Nanobody swaps against Desulfatibacillum L-dopachrome isomerase

The nanobody covers a patch of Desulfatibacillum L-dopachrome isomerase made of two helices and an adjoining loop, where nonpolar side chains lie among charged and polar ones. All structures and binding outcomes here come from computation, not from measurement.

Target sequence: MPLIKIETNQAISEPARQGVMEKASAFVANLFGKTEQYVMVTLEPGKDMMFGATTGPTAQVTIKKIGLDAEKCSEYAKAVCDFLQQELDVPPDRVFAAFEDVNPKQLGWNGKTFG

Starting nanobody: DVQLVESGGGLVQAGGSLRVSCAASGRTSSLLVMGWFRQAPGKEREFVAAIQLIAGNTYYADSVKGRFTISRDSAKNTVYLQMNSLKPEDTAVYYCAAAPYVPSSEIGLPSGYDYWGQGTQVTVSS

Computed backbone of the complex, before any changes:
């Protein structure tokens, strides 16, 4: 059950946004070895963003997952950077990727928690 | 920008074993899925096996479960298919396939994959 939020200043046309969300869903599922059934994608293009005191292409990605393997976060971060460069034309040195291990007692779905 | 090269194909007797390999080169760091398809003469290309390179999860066609094993090297740019208990119906050209990511419903479909090798022939004789 991963959640991914992508915030970027890059523009994505209205018709193209669903395709980007579909690709992000498959990407996250493949990254963590999960089915897409419980993957949530949030995509926020066209944001006012600054990084390194400049407004060139940039993105912040937040990933939440129960049972996140902290030992693999370097691999995850590289994969996120590759995805953003390929799909959104954001250079890797202008990406923050934050990974949050979620306590199953503190994540709700369908009126219940996972813990 | 990604090239896939298969090796290890050949002639083997029924009941025997063979290991084929696929080496990815170029912009390989973005790949999350690699796998194997096969095509016998007059047939459509069919799924054999796939592996998610970071997560390690594996997927197999029912016809090969228990006989074939897909694995990856530590650098995650080479995948192997160990084929045991080979049968004449396993005779085919085996194609390596790869993608940055594959939708869950397309893991077993050729349409899910972006890059393809030229294939290696596996022939199983009685």
């Amino acid at each position: 059950m991963p959640l991914i939020k992508i915030e970027t200043n890059q523009a994505i046309s209205e018709p193209a946004r669903q395709g980007v969300m579909e690709k992000a869903s498959a990407f996250v599922a493949n990254l963590f070895g999960k089915t897409e059934q419980y993957v949530m994608v949030t995509l926020e293009p066209g944001k006012d963003m600054m990084f390194g005191a400049t407004t060139g292409p940039t993105a912040q990605v937040t990933i939440k997952k129960i049972g996140l393997d902290a030992e693999k976060c370097s691999e995850y971060a590289k994969a996120v950077c590759d995805f953003l460069q390929q799909e959104l034309d954001v250079p890797p040195d202008r990406v923050f990727a934050a990974f949050e291990d979620v306590n199953p007692k503190q994540l709700g779905w369908n009126g219940k928690t996972f813990g | 920008d990604v090239q896939l090269v298969e090796s290890g194909g050949g002639l083997v007797q029924a009941g025997g074993s063979l290991r084929v390999s696929c080496a990815a080169s170029g912009r390989t760091s973005s790949l999350l899925v690699m796998g194997w398809f096969r095509q016998a003469p007059g047939k459509e290309r069919e799924f054999v096996a796939a592996i998610q390179l970071i997560a390690g999860n594996t997927y197999y066609a029912d016809s090969v479960k228990g006989r074939f094993t897909i694995s990856r090297d530590s650098a995650k740019n080479t995948v192997y298919l160990q084929m045991n208990s080979l049968k004449p119906e396993d005779t085919a050209v085996y194609y390596c396939a790869a993608a940055p990511y594959v939708p869950s419903s397309e893991i077993g479909l050729p349409s899910g994959y972006d890059y393809w090798g030229q294939g290696t022939q596996v022939t199983v004789s009685s």

Numbering is sequential along each chain and follows no antibody scheme. On the target, one helix carries K23 to F32, the loop G33 to Q37, and the other helix K72 to E87. The binder's CDR1 touches both helices, while CDR2 and CDR3 also reach the loop. Swaps are always in the binder, and each variant is compared with the parent sequence, meaning the best design so far.

Variant 1. P103R, in CDR3, ranks about level with the starting sequence. Proline rests against target A26, and arginine keeps that contact while adding a salt bridge to target E36. The charge pair may only repay the cost of ordering and desolvating a long side chain. The swap is not kept.

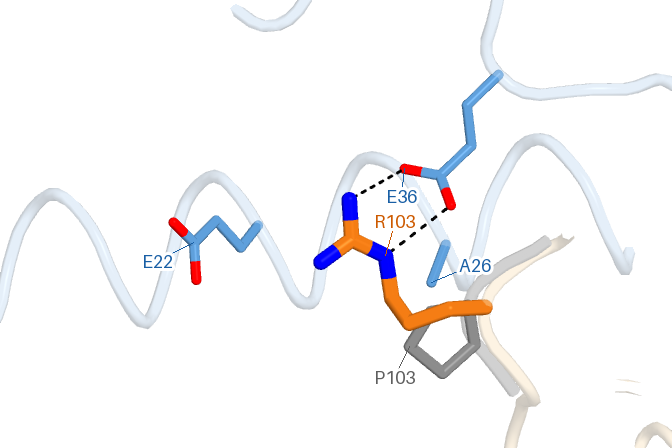
P103R with the old side chain in gray, the new one in orange, and target E22, A26 and E36 in blue. Only one of the repeated predictions is pictured each time, with dashes for its possible hydrogen bonds; the text counts only contacts that most of the models share.

Variant 2. I54S, P100Y and Y101F together rank far lower and are dropped. In the parent sequence, binder I54 lies against target L31, E75 and Y76, binder P100 grazes target Q86, and binder Y101 spans both helices. The variant cannot be placed reliably, so there are no new contacts to read. Serine would give up nonpolar surface, and losing proline could loosen CDR3, but the effects cannot be separated.

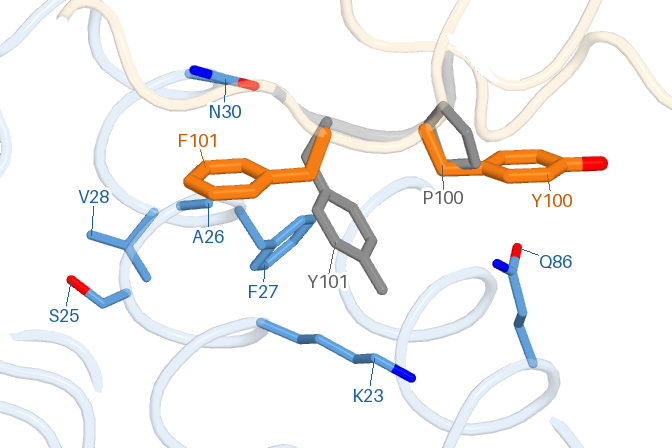
Y101F and P100Y laid onto the parent pose, with target K23, A26, F27, N30 and Q86.

Variant 3. V102K is predicted to bind worse, so valine stays. Either residue hydrogen bonds to target N30 through its backbone, and the differences appear elsewhere. Binder V33 loses contact with target N30 and binder S104 loses its hydrogen bonds to target E36, although binder S29 now touches target K78. This suggests that the side chain at 102 helps position its neighbors.

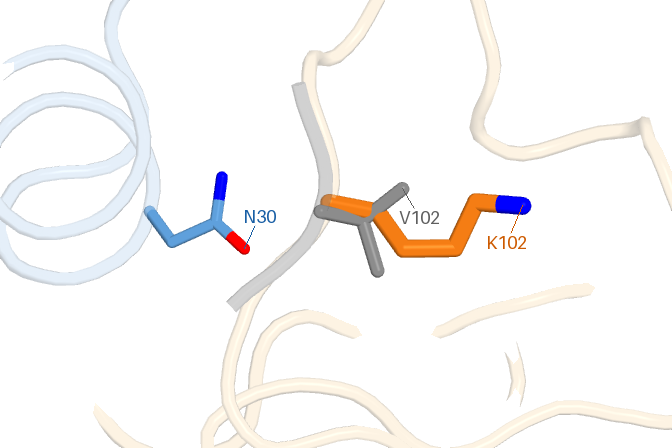
V102K beside target N30.

Variant 4. S29A with Y101F is computed to be roughly neutral, and neither is kept. Alanine gives up the serine's hydrogen bond to target D82. Phenylalanine gives up the tyrosine's bond to target E87 but retains the ring's packing against target K23, A26, F27, N30 and F83. Both hydroxyls look dispensable, which makes Y101F an unlikely sole cause of the drop in variant 2.

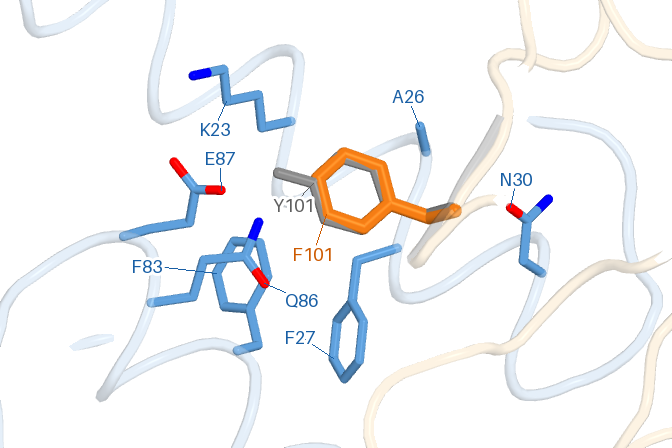
Y101F among target K23, A26, F27, N30, F83 and E87.

Variant 5. S29Y with S104E outperforms the parent sequence in silico, and both swaps carry forward. Tyrosine trades a hydrogen bond to target D82 for packing against it, while the backbone of binder S30 gains a bond to that aspartate. Glutamate preserves the hydrogen bonds to target E36 and now leans on target T35. Binder I54 loses contact with target E75. The new contacts may outweigh the repulsion expected between binder E104 and target E36, but neither swap can be credited alone.

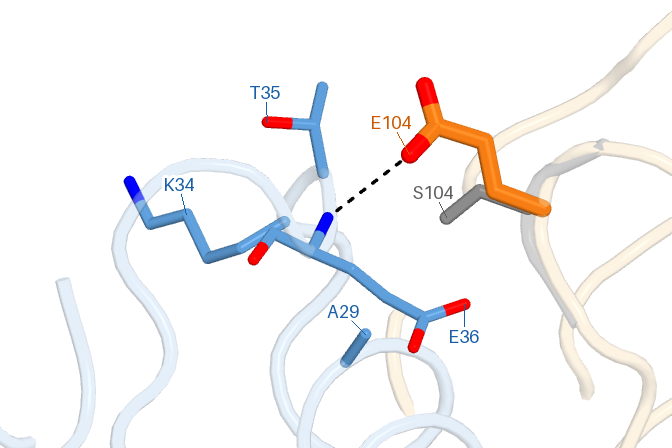
S104E next to target K34, T35 and E36.

Variant 6. I54N with V102Y is computed to be strongly unfavorable, leaving the parent sequence unchanged. No trustworthy pose emerges. The isoleucine sits against target L31 and Y76, a largely nonpolar surface that should suit an amide poorly. Tyrosine could also disturb the stretch of CDR3 whose backbone bonds to target N30.

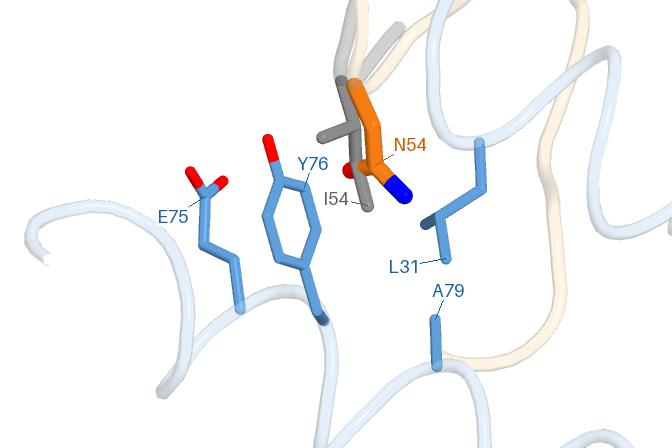
I54N superimposed on the parent pose, with target L31, E75, Y76 and A79.

Variant 7. P100Q, V102G and P103Y underperform by a wide margin in silico and are discarded. Local contacts change little: position 100 still grazes target Q86, 102 still bonds to target N30, and 103 still meets target A26. Elsewhere, binder L32, N57 and Y101 lose packing against target L31, G33 and A26 respectively, while binder Q52 gains a bond to target N30 and binder Y101 gains packing against target E87. Removing two prolines and adding a glycine plausibly makes CDR3 too flexible, a cost that contacts would not show.

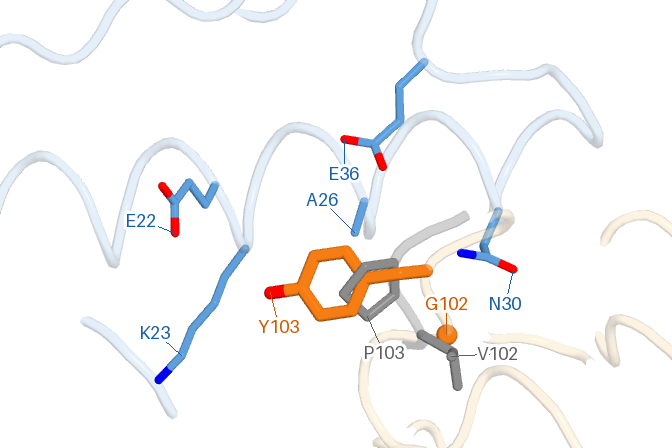
P103Y and V102G with target E22, K23, A26, N30 and E36.

Variant 8. I54N with V102H ranks far below the parent sequence and is not kept. The binding mode is uncertain, so the fate of the contacts with target L31, Y76 and N30 is unknown. Asparagine at 54 is a suspect shared with variant 6, but both variants also replace binder V102, where a swap alone already lowers the ranking.

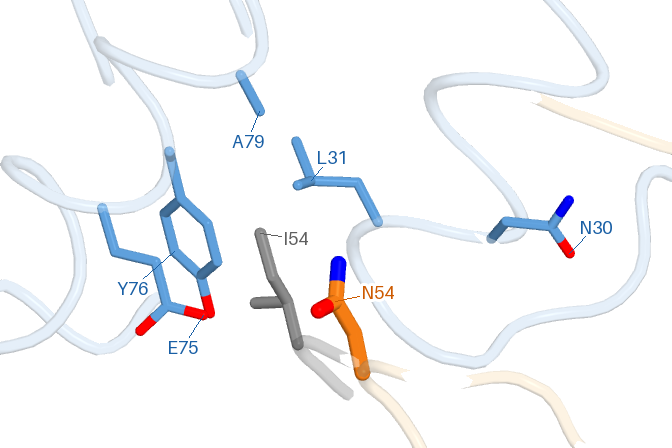
I54N near target L31, E75, Y76 and A79.

Variant 9. Y29S, A55G and E104T are predicted to bind much worse and are set aside. The parent residues pack against target D82, F32 and T35 respectively, whereas the variant has no dependable pose. Every swap shortens a side chain, so lost contact surface is a reasonable guess, though no single position can be blamed.

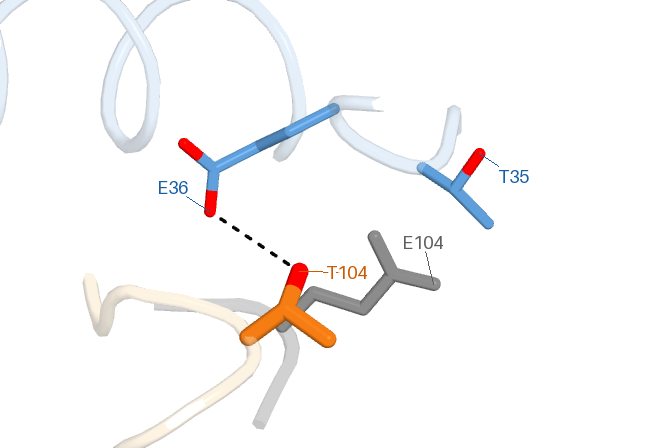
E104T beside target T35 and E36.

Variant 10. I54V with P103F leaves the ranking essentially unchanged, and the parent sequence stands. Valine keeps the contacts with target L31 and Y76 and adds target E75. Phenylalanine extends the proline's contact with target A26 to target E22 and K23. Meanwhile, binder N57 loses packing against target G33, and the backbone of binder E104 loses its bond to target E36. Position 54 seems to accept a smaller side chain that stays nonpolar.

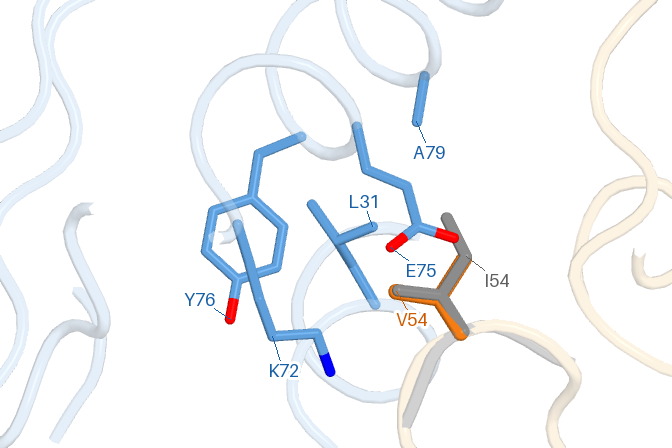
I54V with target L31, K72, E75, Y76 and A79.

Variant 11. Q52F, in CDR2, ranks higher and becomes the new parent sequence. Glutamine only skims target A29, N30 and G33, whereas phenylalanine packs against N30 and G33. Glycine has no side chain, so it probably leaves room for a flat ring to lie close to the target backbone. Binder Y29 also gains contact with target Q85, and binder I54 regains target E75. Here the improvement belongs to a single swap.

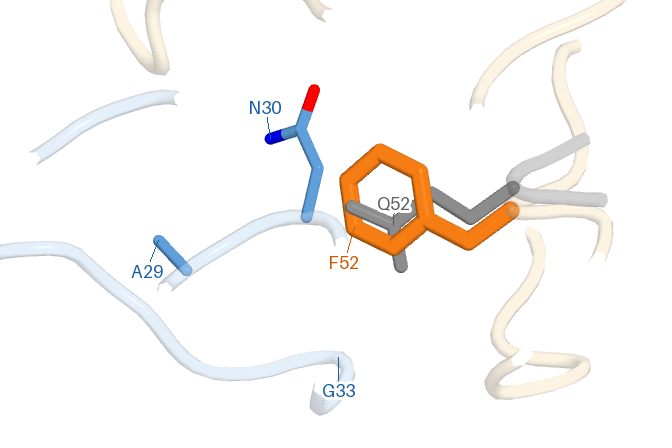
Q52F with target A29, N30 and G33.

Variant 12. Y29W with V102M is computed to be unfavorable, and both are dropped. Tryptophan touches target D82 and Q85 just as tyrosine does, and methionine keeps the backbone bond to target N30. However, binder V33 leaves target N30, binder K76 loses its salt bridge to target E75, and the backbone of binder E104 loses its bond to target E36. The resemblance to variant 3 points toward V102M, without clearing the tryptophan.

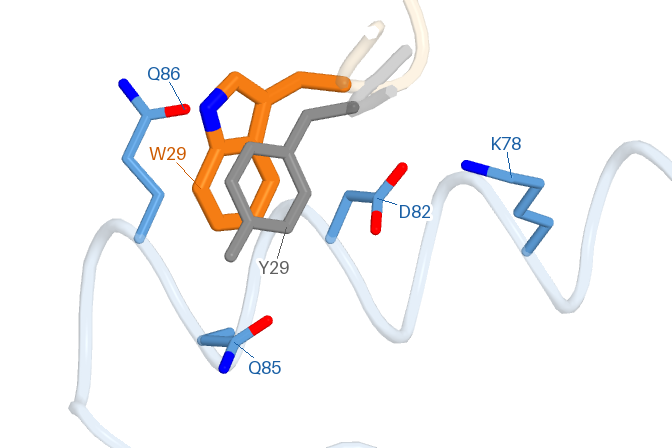
Y29W near target K78, D82, Q85 and Q86.

Variant 13. Y29F, N57S and D114N together are predicted to bind better, and all three enter the parent sequence. Phenylalanine stays on target D82 but no longer packs against target Q85. Serine gives up the asparagine's hydrogen bond and packing at target G33, and position 114 has no lasting target contact before or after. The contacts do not explain this gain. One possibility is that D114N removes a negative charge from a binder facing a rather acidic patch.

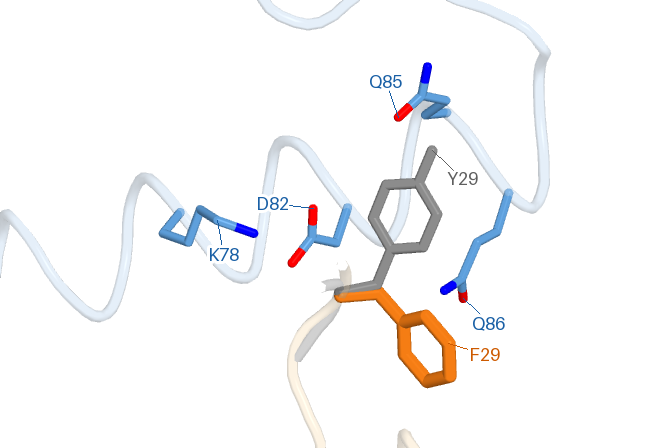
Y29F alongside target K78, D82, Q85 and Q86.

Variant 14. T28D with Y101Q underperforms heavily in silico and is not kept. Its placement on the target is unreliable. Glutamine removes the ring that lies across target K23, A26, F27, N30 and F83, which seems the likelier cause. The threonine only brushes target K78 and D82, although an aspartate there could be repelled by the latter.

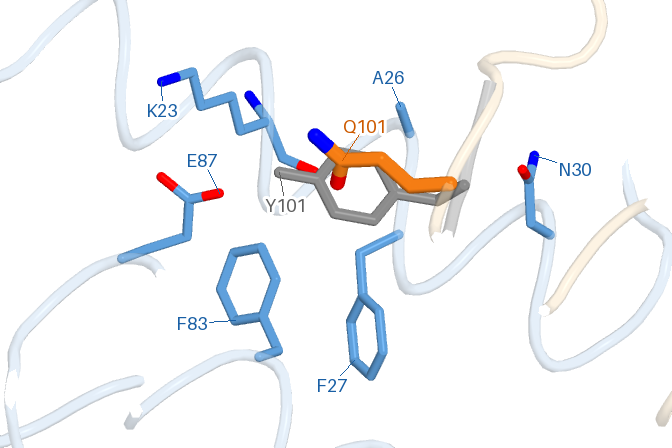
Y101Q overlaid on the parent pose, with target K23, A26, F27, N30, F83 and E87.

Variant 15. S30R, A55L and E104Y rank much lower, so the parent sequence is retained. Binder S30 fits against target A79 and bonds to target D82, binder A55 meets target F32, and binder E104 engages target T35 and E36. Each replacement is bulkier, so crowding is plausible, but there is no credible pose to confirm it.

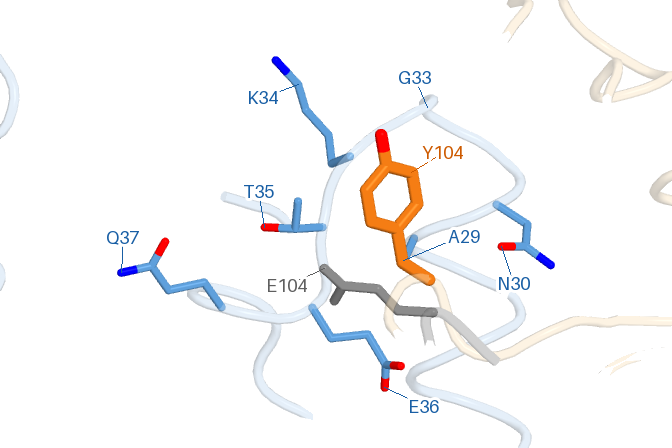
E104Y with target G33, K34, T35, E36 and Q37.

Variant 16. T28S with Y101G is predicted to bind far worse and is discarded. Serine, like threonine, makes only marginal contact near target D82. Glycine loses all of the tyrosine's packing and its bond to target E87, leaving a faint touch on target N30. Alongside the tolerated phenylalanine of variant 4, this suggests that the ring is what matters at 101.

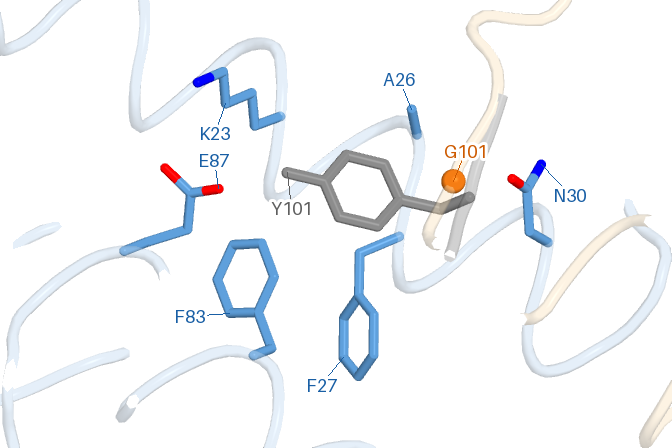
Y101G among target K23, A26, F27, N30, F83 and E87.

The best design overall is variant 13, which carries S29F, Q52F, N57S, S104E and D114N relative to the start. It ranks far higher than the starting nanobody, and its interface is predicted with confidence.

Final sequence: DVQLVESGGGLVQAGGSLRVSCAASGRTFSLLVMGWFRQAPGKEREFVAAIFLIAGSTYYADSVKGRFTISRDSAKNTVYLQMNSLKPEDTAVYYCAAAPYVPESEIGLPSGYNYWGQGTQVTVSS

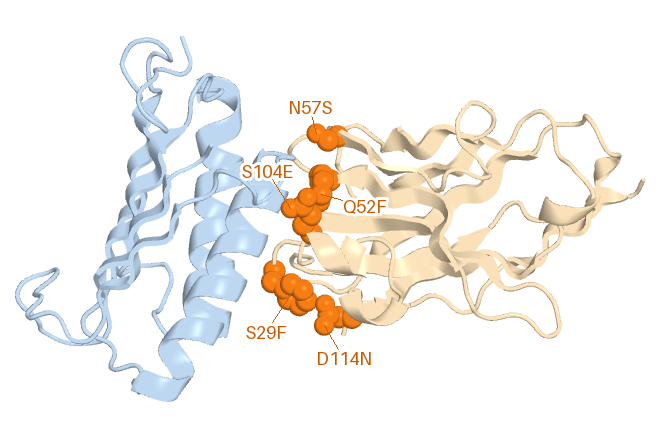
The final complex, with the target in pale blue, the binder in pale orange, and side chains that differ from the start as orange spheres.

Against this target, the predictions favor aromatic and nonpolar packing across both helices. Binder position 101 wants a ring, tyrosine or phenylalanine, over target F27 and F83. Phenylalanine at 52, against target N30 and G33, is the only gain traced to a single swap. Position 54 suits isoleucine or valine beside target Y76. An aromatic at 29 against target D82 and glutamate at 104 along target T35 and E36 are favored as a pair, while N57S and D114N are supported only together with Y29F.

The predictions also favor keeping binder V102, whose backbone bonds to target N30, and, on weaker evidence, binder S30, A55 and P100. Position 103 appears more permissive, accepting arginine or phenylalanine without net benefit. The changes to avoid are removing the ring at 101, putting a polar residue at 54, replacing the valine at 102, and stripping the prolines at 100 and 103 together.